The target was the UPF0102 protein PCC7418_1074 from Cyanobacteriota.

Target sequence: MVSLGELGEQVTAQWLQGQGWEILASRWRCRWGELDLVAYDRASTLSFVEVKTRQSRNWDADGLLAITSQKQRKLYRSAQMFLSAYPQFSELICRFDLALVKARLLSSERDCKTSLPPVTLNSPIFYHGYELTLTTYLEGID

Starting minibinder sequence: SEAIRVSPRIAELIRRLLAQRERYVQDIPPDSPLGKQAAMMKRVAERLLAGVERGEPVTFDERELRFARAVIRAARSFLAAQ

Predicted starting complex, target first:
């Protein structure tokens, strides 16, 4: 069973792939934390993407844009571990991005797809019992 | 090499991003890949801002130019998101 957070990561990954990015890793874990997505633009840039997924009833866009100093430090340390493990990427420009995904639980008998359709910013898709919308993508929040 | 100029609005956003970043990078080893990148990003951002204050474009070599474009892209992304 796929968690809501994992659905948001899949939506974000699909959108990134549509933008020409390659997804190198999902939920990459190390002793300092977890990187939600690691993406490569196939040229010069490696992006560590944090994905925040929330149901509409809990939606607070301003609060979702905030990243604590402790969280940011964990992201930096986890990114360092990734680069140590995959030194072929160490010369790329590394960027930290933030994606916000809004979710709404669908009532029964809705059209939901078994495969993820193309994702466009601010356009909902219907997947695994949810209406999912990538509402925000911020580049270089670090 | 290329000469780059940024608008006062983008310069304001670069200042904010640079100040925010300073809080988090001080614990990063300077000889690490992220530490070296942080130093380059800071140097490039400061040069862009100084160029705005002097009303002059800034010339970067090819490697610096990649980072300058990355800084400007981050500022534009922040502006677009509000």
């Amino acid at each position: 069973m796929v968690s809501l957070g994992e659905l948001g990561e899949q939506v974000t990954a699909q959108w990134l792939q549509g933008q020409g990015w390659e997804i190198l890793a999902s939920r990459w874990r190390c002793r300092w934390g977890e990187l939600d997505l690691v993406a490569y633009d196939r040229a010069s840039t490696l992006s560590f993407v944090e994905v925040k997924t929330r149901q509409s009833r809990n939606w607070d866009a301003d609060g979702l844009l905030a990243i604590t100093s402790q969280k940011q430090r964990k992201l930096y340390r986890s990114a360092q571990m990734f680069l140590s493990a995959y030194p072929q990427f160490s010369e790329l420009i590394c960027r930290f991005d933030l994606a916000l995904v809004k979710a709404r639980l669908l009532s029964s008998e809705r059209d939901c797809k078994t495969s993820l359709p193309p994702v466009t910013l601010n356009s909902p898709i219907f997947y695994h019992g949810y209406e999912l919308t990538l509402t925000t993508y911020l580049e270089g929040i670090d | 090499s290329e000469a780059i100029r940024v608008s006062p609005r983008i310069a304001e956003l670069i200042r904010r991003l640079l100040a925010q970043r300073e809080r988090y990078v001080q614990d990063i080893p300077p000889d690490s890949p992220l530490g070296k990148q942080a130093a380059m990003m800071k140097r490039v951002a400061e040069r862009l801002l100084a160029g705005v204050e002097r009303g002059e474009p800034v010339t970067f070599d090819e490697r610096e130019l990649r980072f300058a474009r990355a800084v400007i892209r981050a500022a534009r992304s922040f502006l677009a998101a509000q």

All structures and binding outcomes described here were computed predictions, and none was checked by experiment.

## Candidate 1: position 81

Changing A to Y at position 81 scored about level with the start, which remained the working design. In the binder's third helix, A81 rested against target L138. Tyrosine also reached target L65, but packing on target E139 and D142 was lost elsewhere, perhaps cancelling the gain.

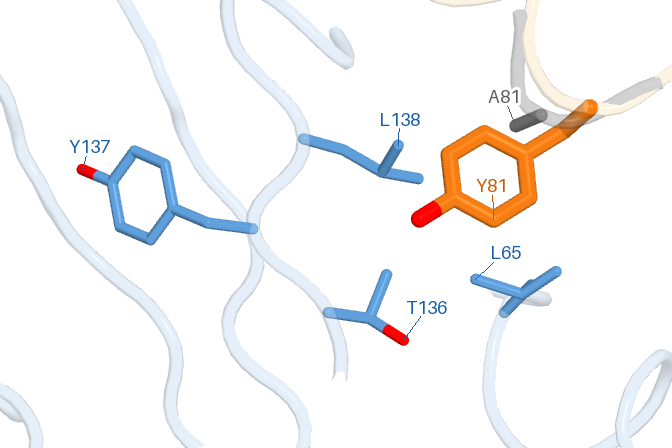
A (gray) to Y (orange) at position 81 near target L65 and L138 (blue), with the old binder laid onto the new pose. Dashes in these pictures mark polar contacts in a single prediction; the discussion ignores those that don't recur across predictions.

## Candidate 2: position 24

With Y to G at position 24, the binder was predicted to bind more tightly, and the change was kept. In the first helix, tyrosine had leaned on target S69 and Q72, whereas glycine only grazed the surface. Removing the ring may have let its neighbors settle: binder Q20 gained a backbone hydrogen bond to target Q72, and binder D27 and I28 packed against target R77.

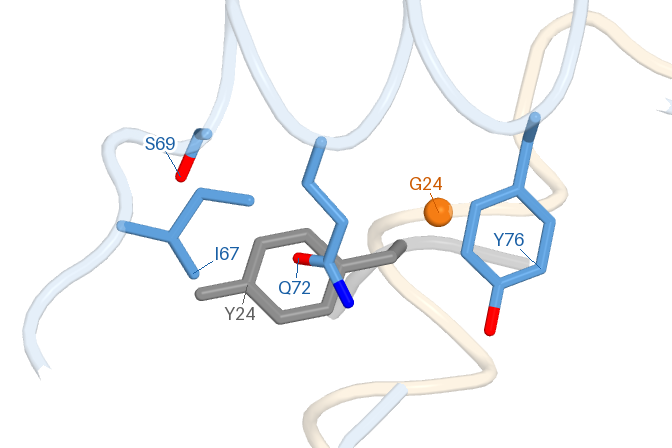
Y to G at position 24, beside target S69, Q72 and Y76.

## Candidate 3: position 34

L to F at position 34 scored below the working design. This second-helix leucine nestled among target Y76, Q80, C94 and F96. Phenylalanine added target L83, but contacts with target Q72, L138 and E139 fell away elsewhere, suggesting that the larger ring shifted the binder. Leucine stayed.

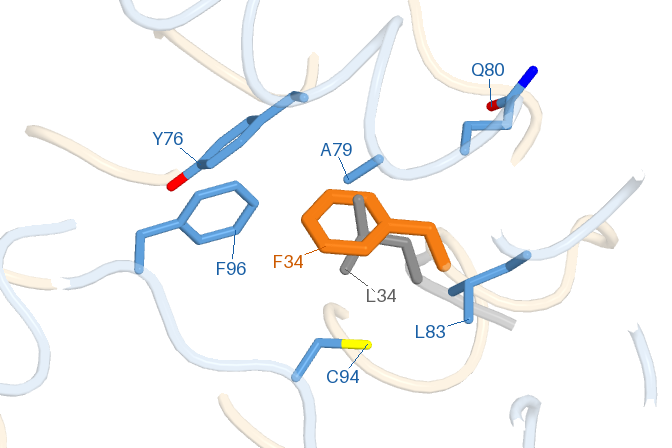
L to F at position 34, among target Y76, Q80, L83 and F96.

## Candidate 4: position 20

Q to D at position 20 left predicted binding essentially unchanged and was not adopted. The backbone hydrogen bond from this first-helix position to target Q72 survived. Aspartate also touched target D142, where like charges may have offset the added contact.

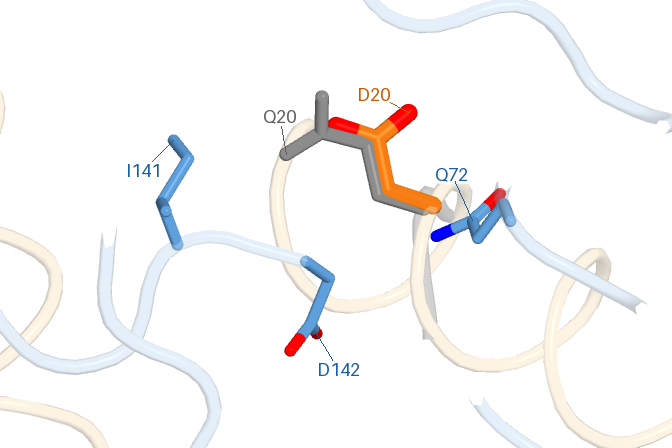
Q to D at position 20, near target Q72, I141 and D142.

## Candidate 5: position 34

L to D at position 34 was expected to hurt greatly and was discarded. No reliable bound arrangement emerged, so the new contacts were unknown. Leucine had occupied a largely hydrophobic patch around target Y76, C94 and F96, where burying a charge would probably be costly.

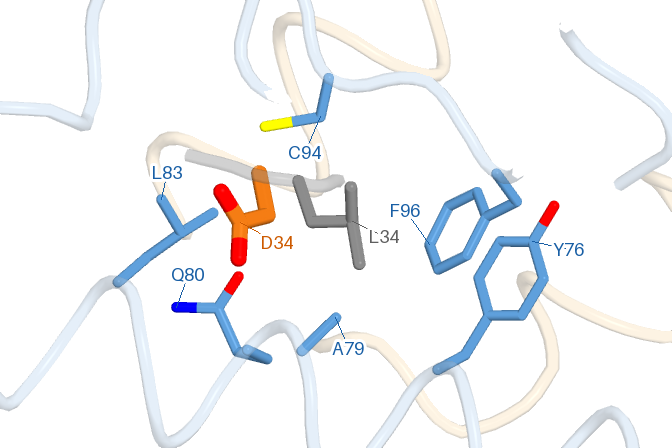
L to D at position 34, with the variant laid onto the earlier pose near target Y76, C94 and F96.

## Candidate 6: position 20

Q to R at position 20 scored above the working design and was carried forward. Arginine preserved the backbone bond to target Q72, adding a hydrogen bond to the backbone of target I141 and a salt bridge with target D142. Its reach and positive charge plausibly supplied what glutamine and aspartate could not.

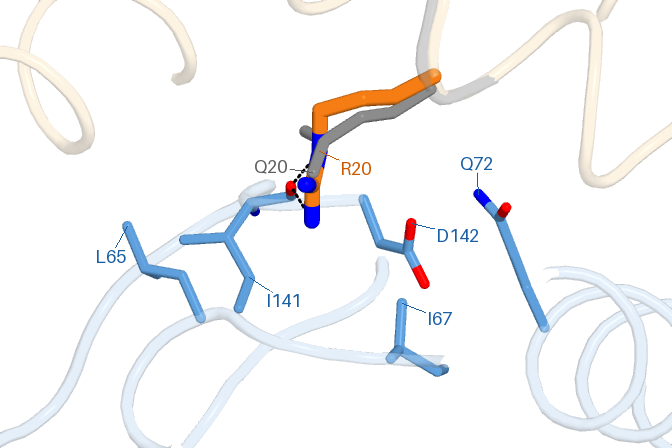
Q to R at position 20, with target Q72, I141 and D142.

## Candidate 7: position 24

After G to A at position 24, the binder was predicted to bind more weakly, so glycine stayed. Alanine pressed on target Q72 and Y76, which glycine had only brushed, and binder R20 lost its bonds to target Q72 and D142. Even a methyl group seemed to crowd this spot.

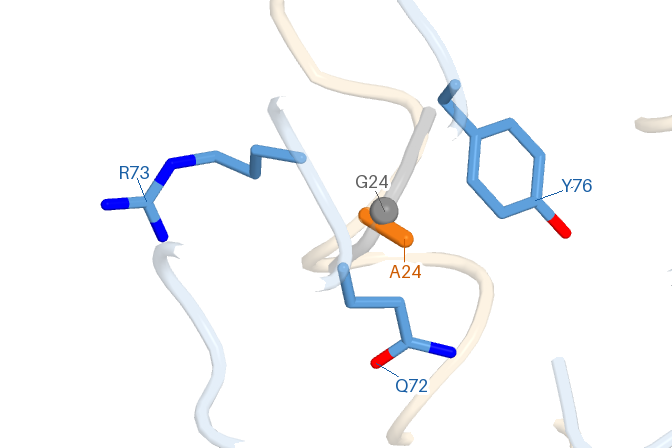
G to A at position 24, facing target Q72, R73 and Y76.

## Candidate 8: position 25

V to T at position 25 was expected to hurt and was set aside. Both side chains lay against target Y76 from the first helix. Threonine resembles valine in shape but trades a methyl for a hydroxyl, which probably suited the aromatic surface less well.

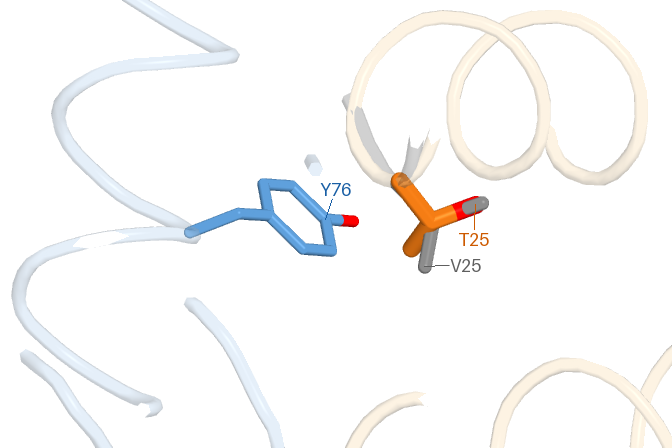
V to T at position 25, beside target Y76.

## Candidate 9: position 33

P to L at position 33 scored far below the working design and was dropped. Either residue touched target S90 from the start of the second helix. Farther away, binder L17 lost target I141 and binder R20 lost bonds to target Q72 and D142, but the local contacts did not explain so large a fall.

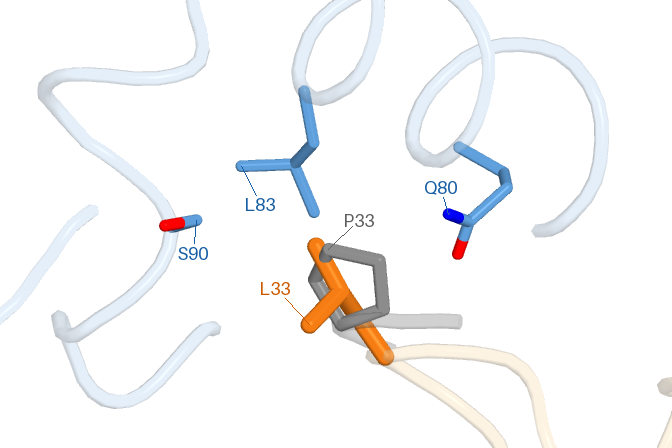
P to L at position 33, near target Q80, L83 and S90.

## Candidate 10: position 23

The candidate carrying R to Y at position 23 was predicted to bind more weakly and was not kept. This first-helix arginine had skimmed target S69, Q72 and R73, while tyrosine packed against S69 and R73. The salt bridge to target D142 passed from binder R20 to R21, but nothing clearly accounted for the loss.

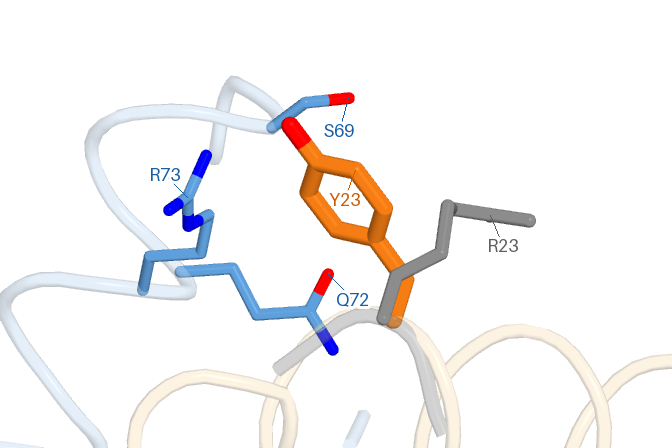
R to Y at position 23, alongside target S69, Q72 and R73.

## Candidate 11: position 33

P to V at position 33 was expected to help and joined the working design. Valine retained proline's contact with target S90 and added L83, while neighboring binder L34 gained target A79 and L83. A compact, branched side chain apparently fitted where the longer leucine had not.

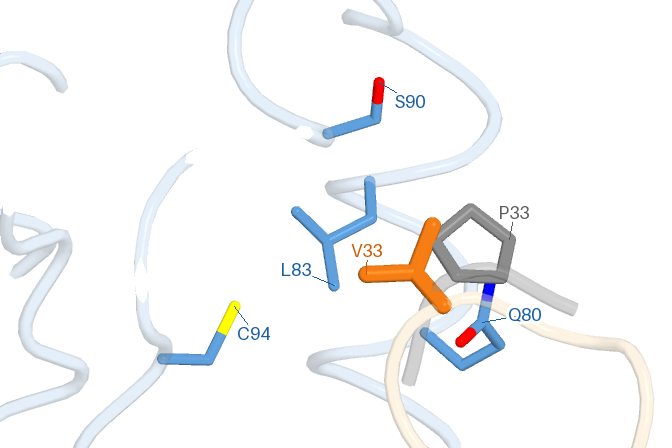
P to V at position 33, near target L83 and S90.

## Candidate 12: position 23

R to E at position 23 scored below the working design, so arginine remained. Where arginine had made only glancing contact, glutamate formed a hydrogen bond with target S69 and a salt bridge with target R73. These attractive-looking contacts left the result unexplained.

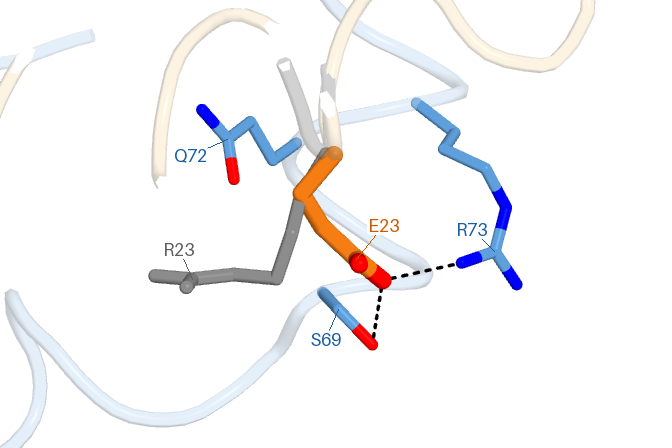
R to E at position 23, with target S69, Q72 and R73.

## Candidate 13: positions 74 and 78

With A to S at position 74 and F to N at position 78, the binder was predicted to bind more tightly, and both changes were kept. In the third helix, A74 had rested on target G140 and F78 on target I141. Now S74 hydrogen-bonded to the backbone of target E139, while N78 bonded to that of target G140 and touched L138. The salt bridge to target D142 also moved from binder R20 to R21. Small polar groups may have suited this stretch of backbone, though neither change could be credited alone.

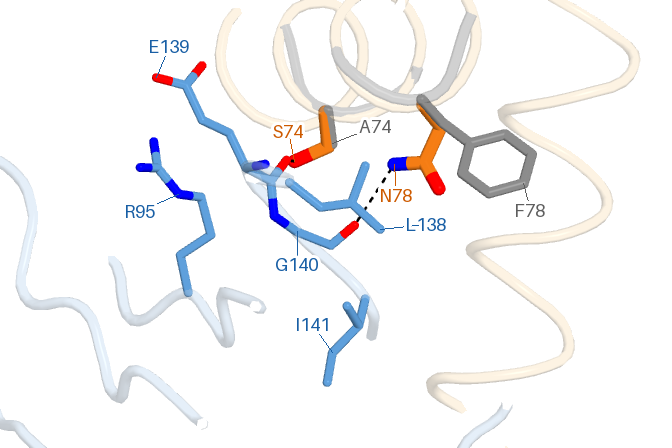
A to S at position 74 and F to N at position 78, along target L138, E139, G140 and I141.

## Candidate 14: position 28

I to Y at position 28 was expected to hurt severely and was rejected. From the loop after the first helix, isoleucine had contacted target Y76 and R77. Tyrosine exchanged R77 for Q80, while binder V25 left target Y76 and binder D27 lost its salt bridge to target R73. The bulky ring probably displaced the surrounding segment.

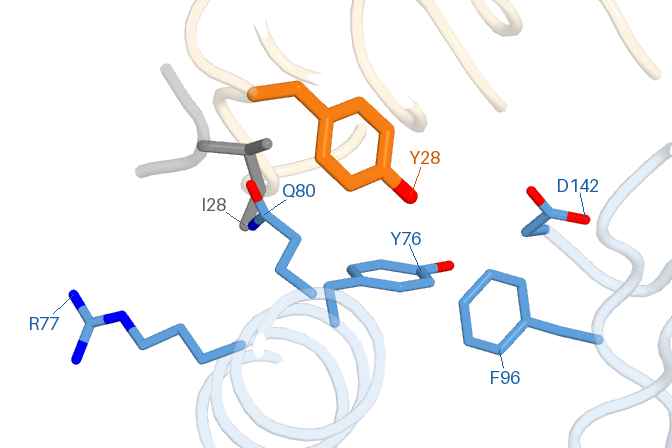
I to Y at position 28, among target Y76, R77 and Q80.

## Candidate 15: position 74

Following S to Q at position 74, the binder was predicted to bind far more weakly, so serine stayed. Glutamine lay against target R95 and G140 but gave up the hydrogen bond to the backbone of target E139. Distant binder D27 also lost its hold on target R77, suggesting that the extra length disturbed the wider fit.

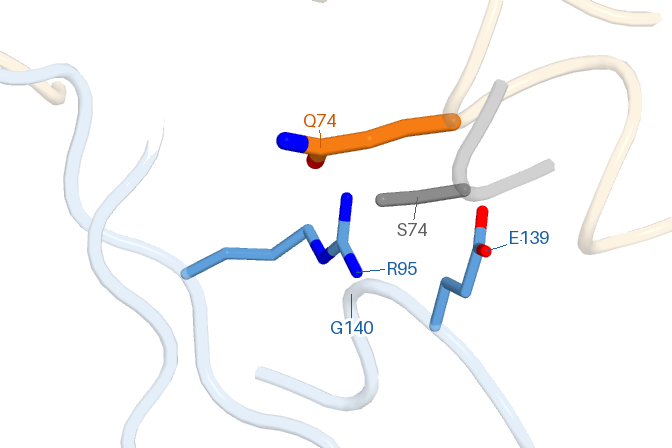
S to Q at position 74, near target R95, E139 and G140.

## Candidate 16: position 67

F to L at position 67 scored below the working design and was not retained. Both residues met target I93 from the third helix, but leucine may have covered it less fully. Along the same helix, binder S74 lost its bond to the backbone of target E139, which binder N78 took up.

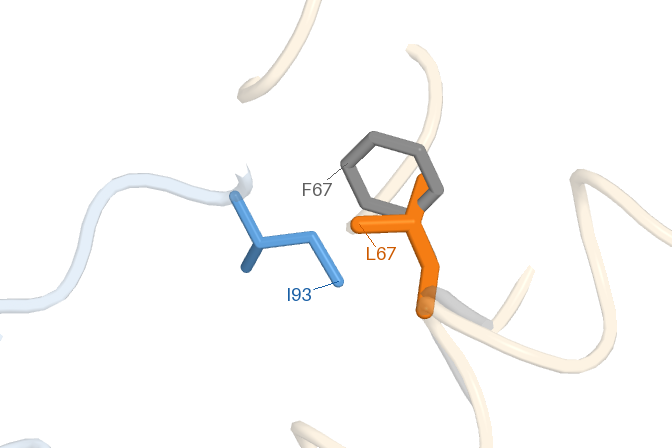
F to L at position 67, beside target I93.

## Candidate 17: position 21

R to E at position 21 was expected to hurt, and arginine was kept. From the first helix, R21 had held target D142 through packing, a salt bridge and a hydrogen bond between backbones. Glutamate scarcely reached it, consistent with repulsion between negative charges.

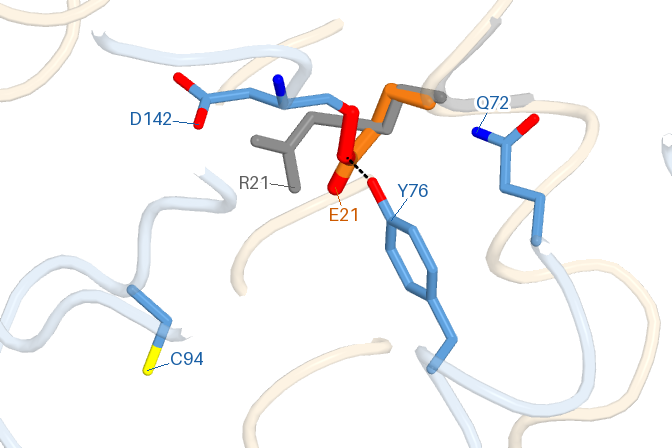
R to E at position 21, near target Q72, Y76 and D142.

## The final design and what the target favored

Candidate 13 was the best overall and scored far above the start. It carried Q to R at position 20, Y to G at position 24, P to V at position 33, A to S at position 74 and F to N at position 78.

Final sequence: SEAIRVSPRIAELIRRLLARRERGVQDIPPDSVLGKQAAMMKRVAERLLAGVERGEPVTFDERELRFARAVIRSARSNLAAQ

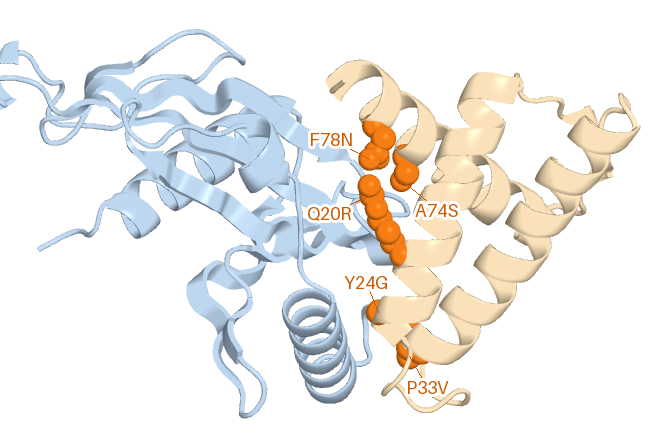
The whole final complex, with the target pale blue, the binder pale orange and side chains that differ from the start as orange spheres.

The predictions favored a closely fitted hydrophobic center: binder V25 and I28 on target Y76, binder V33 and L34 around target L83, and aromatic binder F67 on target I93. Complementary charges flanked it, with binder R20 and R21 near target D142 and binder D27 paired with target R73 and R77. Binder S74 and N78, favored as a pair, offered short polar side chains to the target backbone at E139 and G140. Binder Q37 and S77 also bonded to target backbone, although they, like D27, were never varied.

The predictions disfavored a side chain at binder position 24, bulkier replacements for I28, L34 or S74, leucine at 33 or 67, a hydroxyl at 25, and negative charge at 21 or 34. They also preferred arginine at 23 to replacements that touched the target more, so added contact alone was a poor guide to tighter predicted binding.